User: The target is the transcriptional repressor of the fructose operon, a DeoR-family protein from Pseudomonadota.
Target sequence: MAEYFIRQFNVDKLILNAASIDVDRGLICTSSPVNASVARAMIDVSNRVIVVADHSKFTKSSLSVITRIEDVGVIVTDAGARGIIETVPEKLRKKFVIAH
Starting antibody Fv (HC is the VH and LC the VL, each numbered sequentially): VH: EVQLQQSGAELVKAGASVKLSCPASGLTYTSFLMHWVKQRPEQGLEWIGRIYSTNGDIKFDPKFQGKATITADTSSNTAYLQLSSLTSEDTAVYYCARGINRSLKYWGQGTTLTVSS VL: DIQMTQSSSSFSVSLGDRVTITCKATEDIKGYLAWYQQKPGSAPRLLISGASDLETGVPSRFSGSGSGKDYTLSITSLQTEDVATYYCQQGRSSPWTFGGGTKLEIK
Every structure and binding outcome discussed here is computed by a model, and none is a laboratory result. The first candidate carries the replacement LC G50->T, in CDR-L2. How does its predicted affinity for the target compare with that of the working design?

Advisor: It is predicted to fall short of the working design, so G50 stays. In the working design, G50 only grazes the target's N47. With T50 the model no longer settles on a reliable placement of the binder, so there are no new contacts to compare. One possible reason is bulk: glycine has no side chain, and threonine adds one where the chains meet closely.

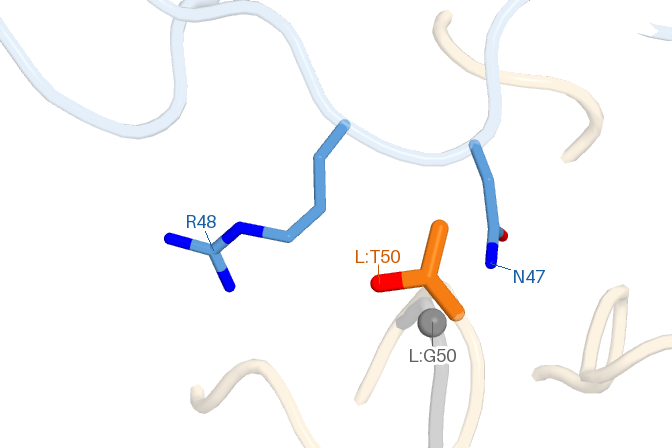
LC G50->T, with the old side chain in gray, the new one in orange, and target residues N47 and R48 in blue. Only one of the repeated predictions is pictured each time, with dashes for its possible hydrogen bonds; only those that persist from model to model count as bonds in the text.

User: Next is HC R102->S, in CDR-H3. Does this candidate outperform the working design at predicted binding?

Advisor: No, the two are predicted to perform about alike, and the working design keeps R102. That arginine hydrogen-bonds to N10 and to the backbone of F9 on the target, and lies against V45. S102 is too short to keep those contacts and comes only marginally near D44, V45 and S46. Elsewhere, HC S31 gains a hydrogen bond to the target's R40, which may offset part of the loss.

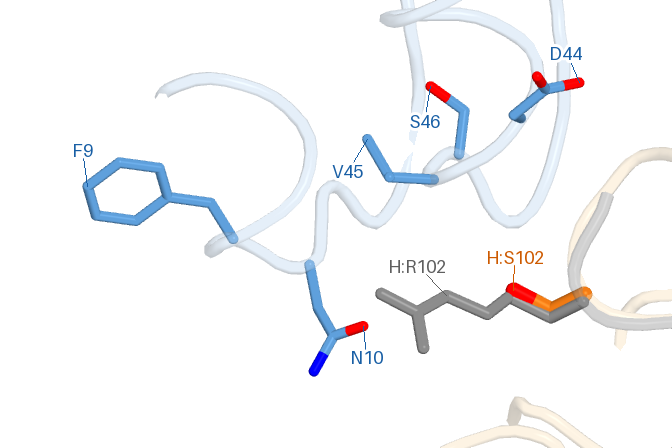
HC R102->S beside target residues F9, N10, D44, V45 and S46.

User: Consider HC Y106->W, also in CDR-H3. Is it predicted to gain or lose affinity compared with the working design?

Advisor: It is predicted to lose affinity, and by a large margin, so Y106 stays. The tyrosine hydrogen-bonds to the target's R68 and D71, one basic residue and one acidic. Tryptophan is aromatic too, but it is larger and lacks the hydroxyl, which may be why it is a poor substitute. The model finds no dependable arrangement for this candidate, so its own contacts cannot be read.

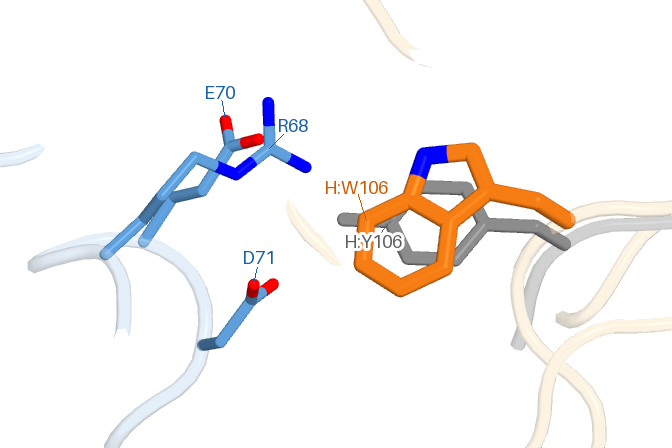
HC Y106->W near target residues R68, E70 and D71.

User: On the light chain, LC Y32->F in CDR-L1 removes a single hydroxyl. How does the candidate compare with the working design in predicted affinity?

Advisor: It is predicted to outperform it, so F32 is carried forward. Y32 rests against the target's N10 and N47 and hydrogen-bonds to the backbone of V11 and D12. F32 keeps the ring against N10 and N47 but gives up both hydrogen bonds, and LC D53 loses its packing against R48. The contact list alone therefore doesn't explain the gain. Perhaps the ring matters more here, and burying the hydroxyl carried a cost.

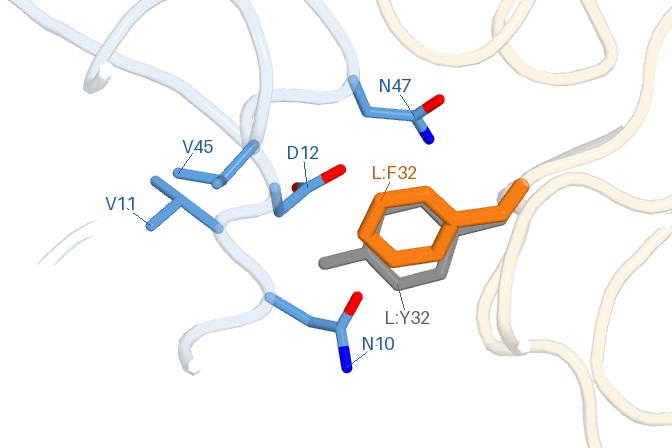
LC Y32->F with target residues N10, V11, D12, V45 and N47.

User: With F32 in place, take HC I100->D in CDR-H3. Does it outperform the working design at predicted binding?

Advisor: No, it is predicted to underperform badly, and I100 is retained. The isoleucine sits against the target's D71. Aspartate would put a negative charge near another negative charge, and repulsion is a likely reason for the drop. The model gives no trustworthy bound arrangement for D100, so this rests on the chemistry rather than on observed contacts.

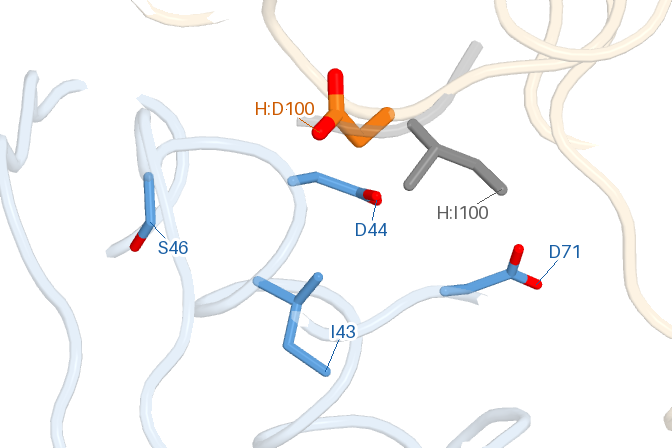
HC I100->D, laid onto the earlier design's pose, with target residues I43, D44, S46 and D71.

User: What about HC Y52->N, in CDR-H2? Is it predicted to gain or lose affinity?

Advisor: It is predicted to lose affinity, so Y52 remains. The tyrosine both packs against the target's R7 and hydrogen-bonds to it. N52 makes only slight contact with E3 and R7. On the light chain, D53 now packs against R48 and T56 against E70, but these gains do not make up the difference. Asparagine is smaller and has no aromatic ring, which probably leaves R7 poorly covered.

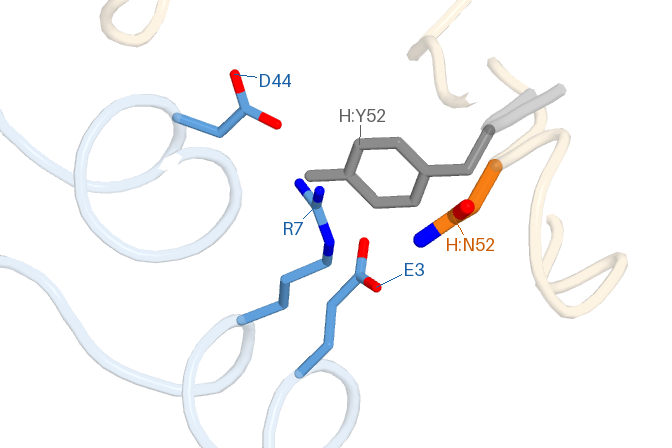
HC Y52->N beside target residues E3, R7 and D44.

User: HC I58->T is in CDR-H2 as well. How does this candidate compare with the working design in predicted affinity?

Advisor: It is predicted to match it closely, and the working design stays unchanged with I58. Neither the isoleucine nor the threonine makes a lasting contact with the target. The one listed change is on the light chain, where D53 packs against R48. A position this detached from the target would be expected to have little direct influence.

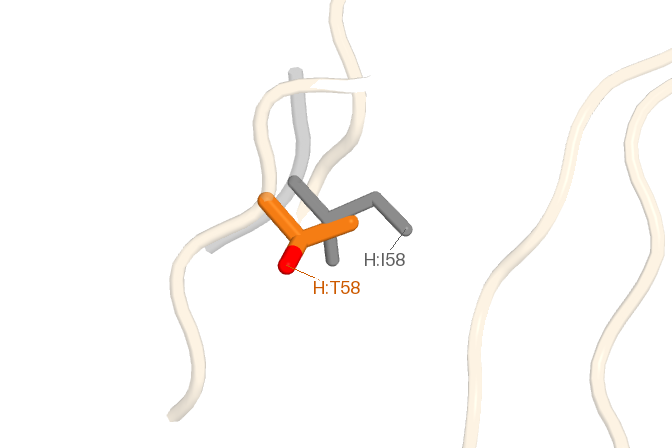
HC I58->T, where no target residue lies close enough to be drawn.

User: HC N101->Q, in CDR-H3, lengthens a side chain while keeping its amide. Does it outperform the working design at predicted binding?

Advisor: Yes, it is predicted to outperform, and Q101 joins F32 in the working design. N101 hydrogen-bonds to the backbone of the target's I43 and S46. Q101 instead hydrogen-bonds to the backbone of N47 and packs against I43 and V49. LC F32 loses its contact with N10 in the same model. The longer side chain probably helps by combining a polar contact with more nonpolar coverage.

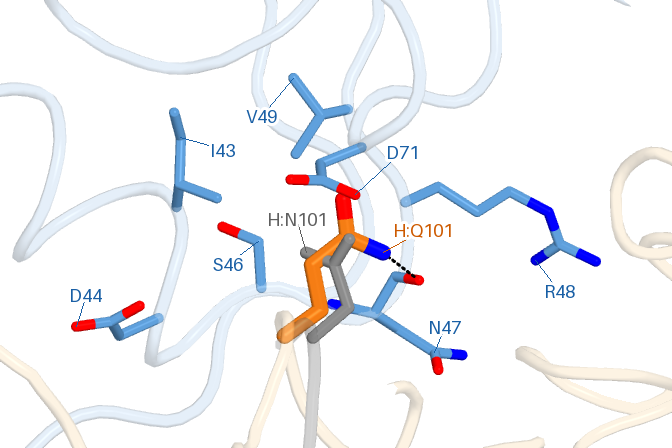
HC N101->Q among target residues I43, D44, S46, N47, R48, V49 and D71.

User: Now LC K30->I, in CDR-L1, exchanges a charged side chain for a greasy one. Is it predicted to gain or lose affinity?

Advisor: It is predicted to lose a great deal of affinity, so K30 stays. The lysine comes only lightly near the target's D12 and N47. I30 gains a backbone hydrogen bond to N47, and LC F32 regains N10. Against that, LC G31 loses its own backbone hydrogen bond to N47, LC R92 leaves N10, and HC R102 loses a hydrogen bond to the backbone of V45. Losing a positive charge near the acidic D12 may add to the harm.

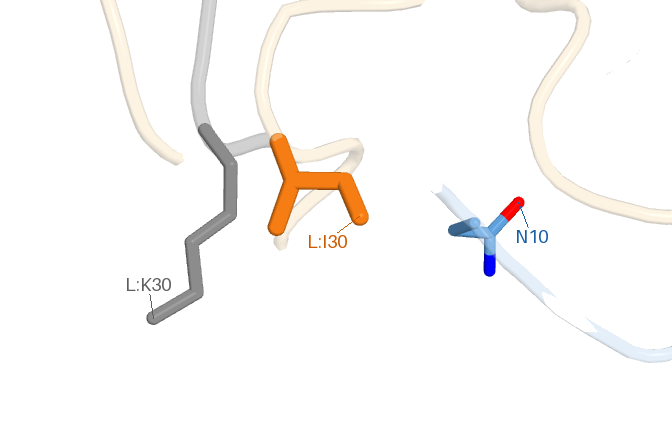
LC K30->I with target residue N10.

User: HC K105->R, in CDR-H3, keeps the positive charge. How does this candidate compare with the working design in predicted affinity?

Advisor: It is predicted to fall short, and K105 is kept. Both side chains form a salt bridge with the target's D71. The lysine also hydrogen-bonds to the backbone of E70, whereas R105 does so to the backbone of D71. HC R102 again loses its hydrogen bond to the backbone of V45. Charge alone is evidently not enough in this model, and arginine's larger head group may fit less well.

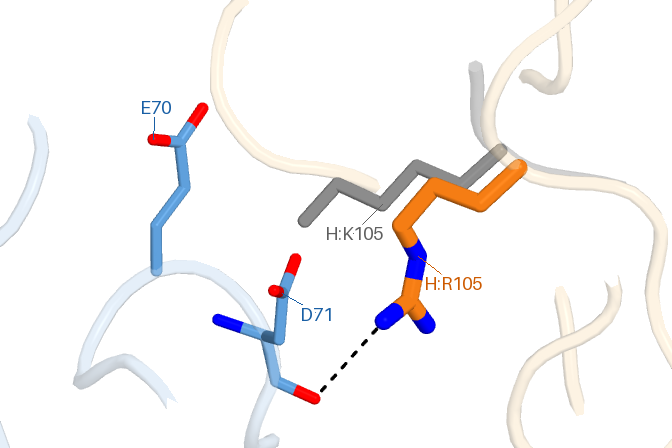
HC K105->R facing target residues E70 and D71.

User: Return to CDR-L1 for LC G31->V. Does it outperform the working design at predicted binding?

Advisor: No, it is predicted to underperform, so G31 remains. The backbone hydrogen bond to the target's N47 survives with V31, so its loss cannot be the cause. LC T56 does lose a hydrogen bond to K95. The added side chain may be crowding the contact.

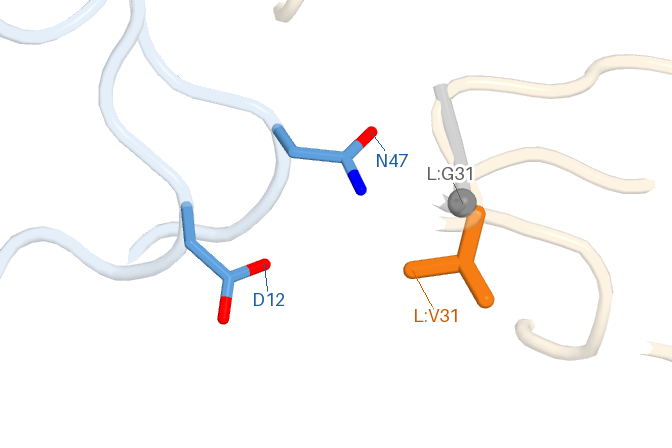
LC G31->V next to target residues D12 and N47.

User: And LC G31->W, a much larger replacement at the same position? Is it predicted to gain or lose affinity?

Advisor: It is predicted to lose affinity heavily, and G31 stays. Once more the backbone hydrogen bond to N47 is kept. LC F32 gains contact with N10 while LC R92 loses it, roughly an exchange. Valine is predicted to hurt and the bulkier tryptophan to hurt more, which fits the idea that side-chain size is the problem here.

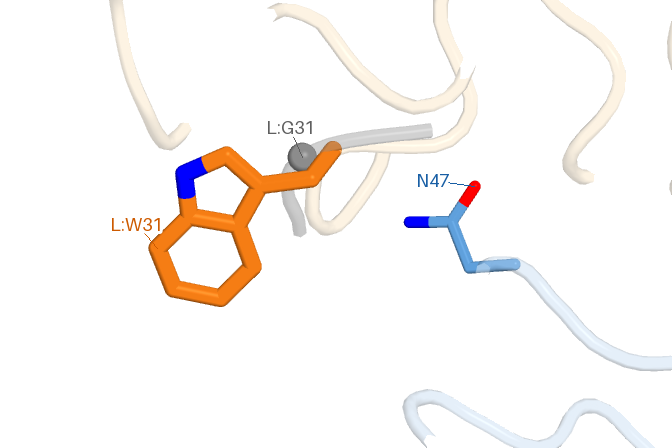
LC G31->W next to target residue N47.

User: LC T56->Y, in CDR-L2, offers a large aromatic ring. How does the candidate compare with the working design in predicted affinity?

Advisor: It is predicted to fall short, so T56 is kept. The threonine packs against the target's K91 and hydrogen-bonds to K95. Y56 spreads over E70, K91 and L92 but loses the bond to K95. Broader contact does not pay off in this prediction, perhaps because that polar contact is missing.

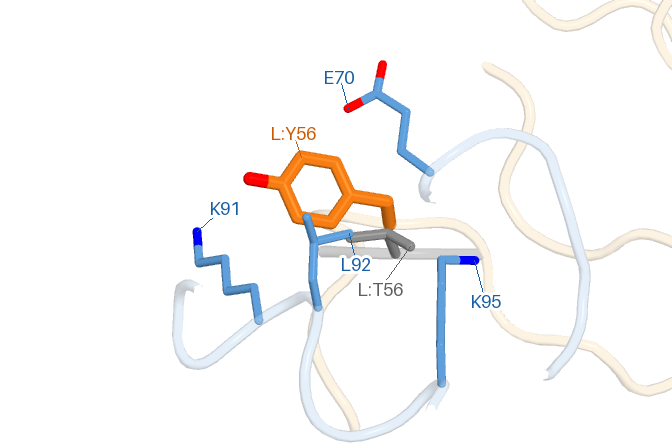
LC T56->Y over target residues E70, K91, L92 and K95.

User: HC Q101->T revisits a position already changed in CDR-H3. Does it outperform the working design at predicted binding?

Advisor: No, it is predicted to underperform, and Q101 stays. T101 gives up the hydrogen bond to the backbone of N47 and the packing against I43 and V49, keeping only faint contact in that area. HC Y106 exchanges its hydrogen bond to R68 for one to E70, HC K105 packs against D71, and F32 replaces R92 at N10. The shorter side chain probably cannot reach what glutamine does.

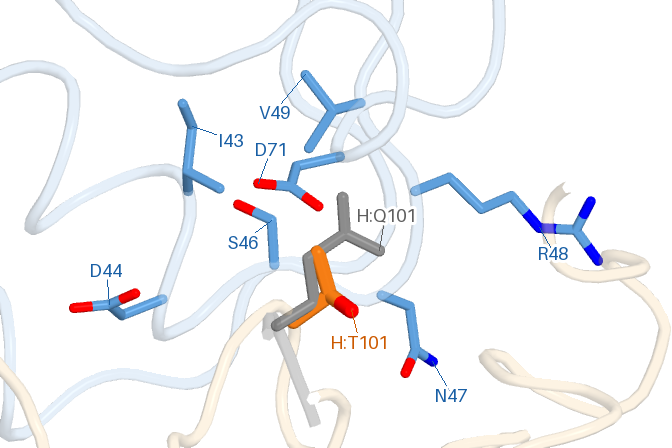
HC Q101->T among target residues I43, D44, S46, N47, R48, V49 and D71.

User: Consider HC S103->R, in CDR-H3. Is it predicted to gain or lose affinity compared with the working design?

Advisor: It is predicted to gain affinity, and R103 is carried forward. Neither the serine nor the arginine holds a lasting contact with the target. The only listed gain is HC Y29 packing against I66, so the contacts leave the improvement largely unexplained. A general attraction between the added positive charge and nearby acidic residues is possible, but unproven.

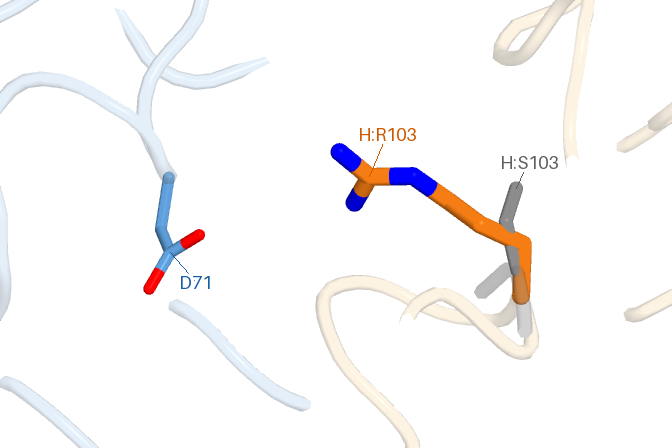
HC S103->R with target residue D71.

User: Which design is best overall, and what does this target want from a binder?

Advisor: The best is the working design carrying LC Y32->F, HC N101->Q and HC S103->R, predicted to bind far better than the start.
Final design: VH: EVQLQQSGAELVKAGASVKLSCPASGLTYTSFLMHWVKQRPEQGLEWIGRIYSTNGDIKFDPKFQGKATITADTSSNTAYLQLSSLTSEDTAVYYCARGIQRRLKYWGQGTTLTVSS VL: DIQMTQSSSSFSVSLGDRVTITCKATEDIKGFLAWYQQKPGSAPRLLISGASDLETGVPSRFSGSGSGKDYTLSITSLQTEDVATYYCQQGRSSPWTFGGGTKLEIK

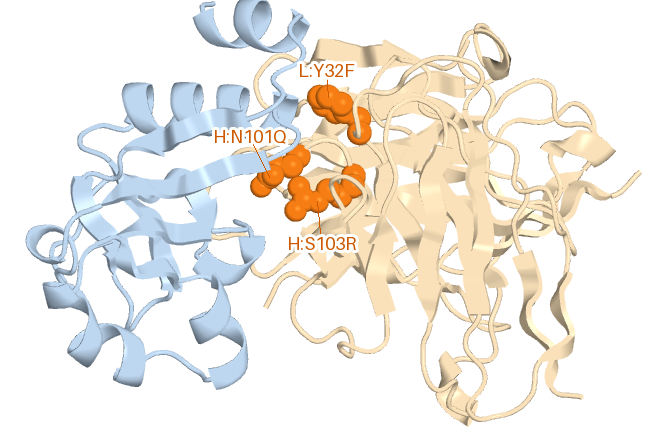
The whole final complex, with the target in pale blue, the binder in pale orange and the side chains that differ from the start as orange spheres.

The predictions favor a heavy chain that does most of the gripping. At HC 106, tyrosine suits R68 and D71, and tryptophan is a poor stand-in. At HC 105, lysine serves E70 and D71 better than arginine. HC 100 favors a nonpolar side chain, and a negative charge beside D71 is best avoided. HC 101 wants length with an amide: glutamine is favored over both asparagine and threonine. HC 52 wants tyrosine against R7.

On the light chain, position 31 should stay glycine, since added bulk hurts in both replacements tried, and G50 also appears intolerant, on one test. Position 32 favors a ring without the hydroxyl, K30 is worth keeping, and T56 is preferred to tyrosine.

Some lessons are looser. R102 makes many contacts, yet serine there comes out about even, in a test made before the other changes. HC 58 looks tolerant. The benefit of R103 is predicted without a clear contact to account for it.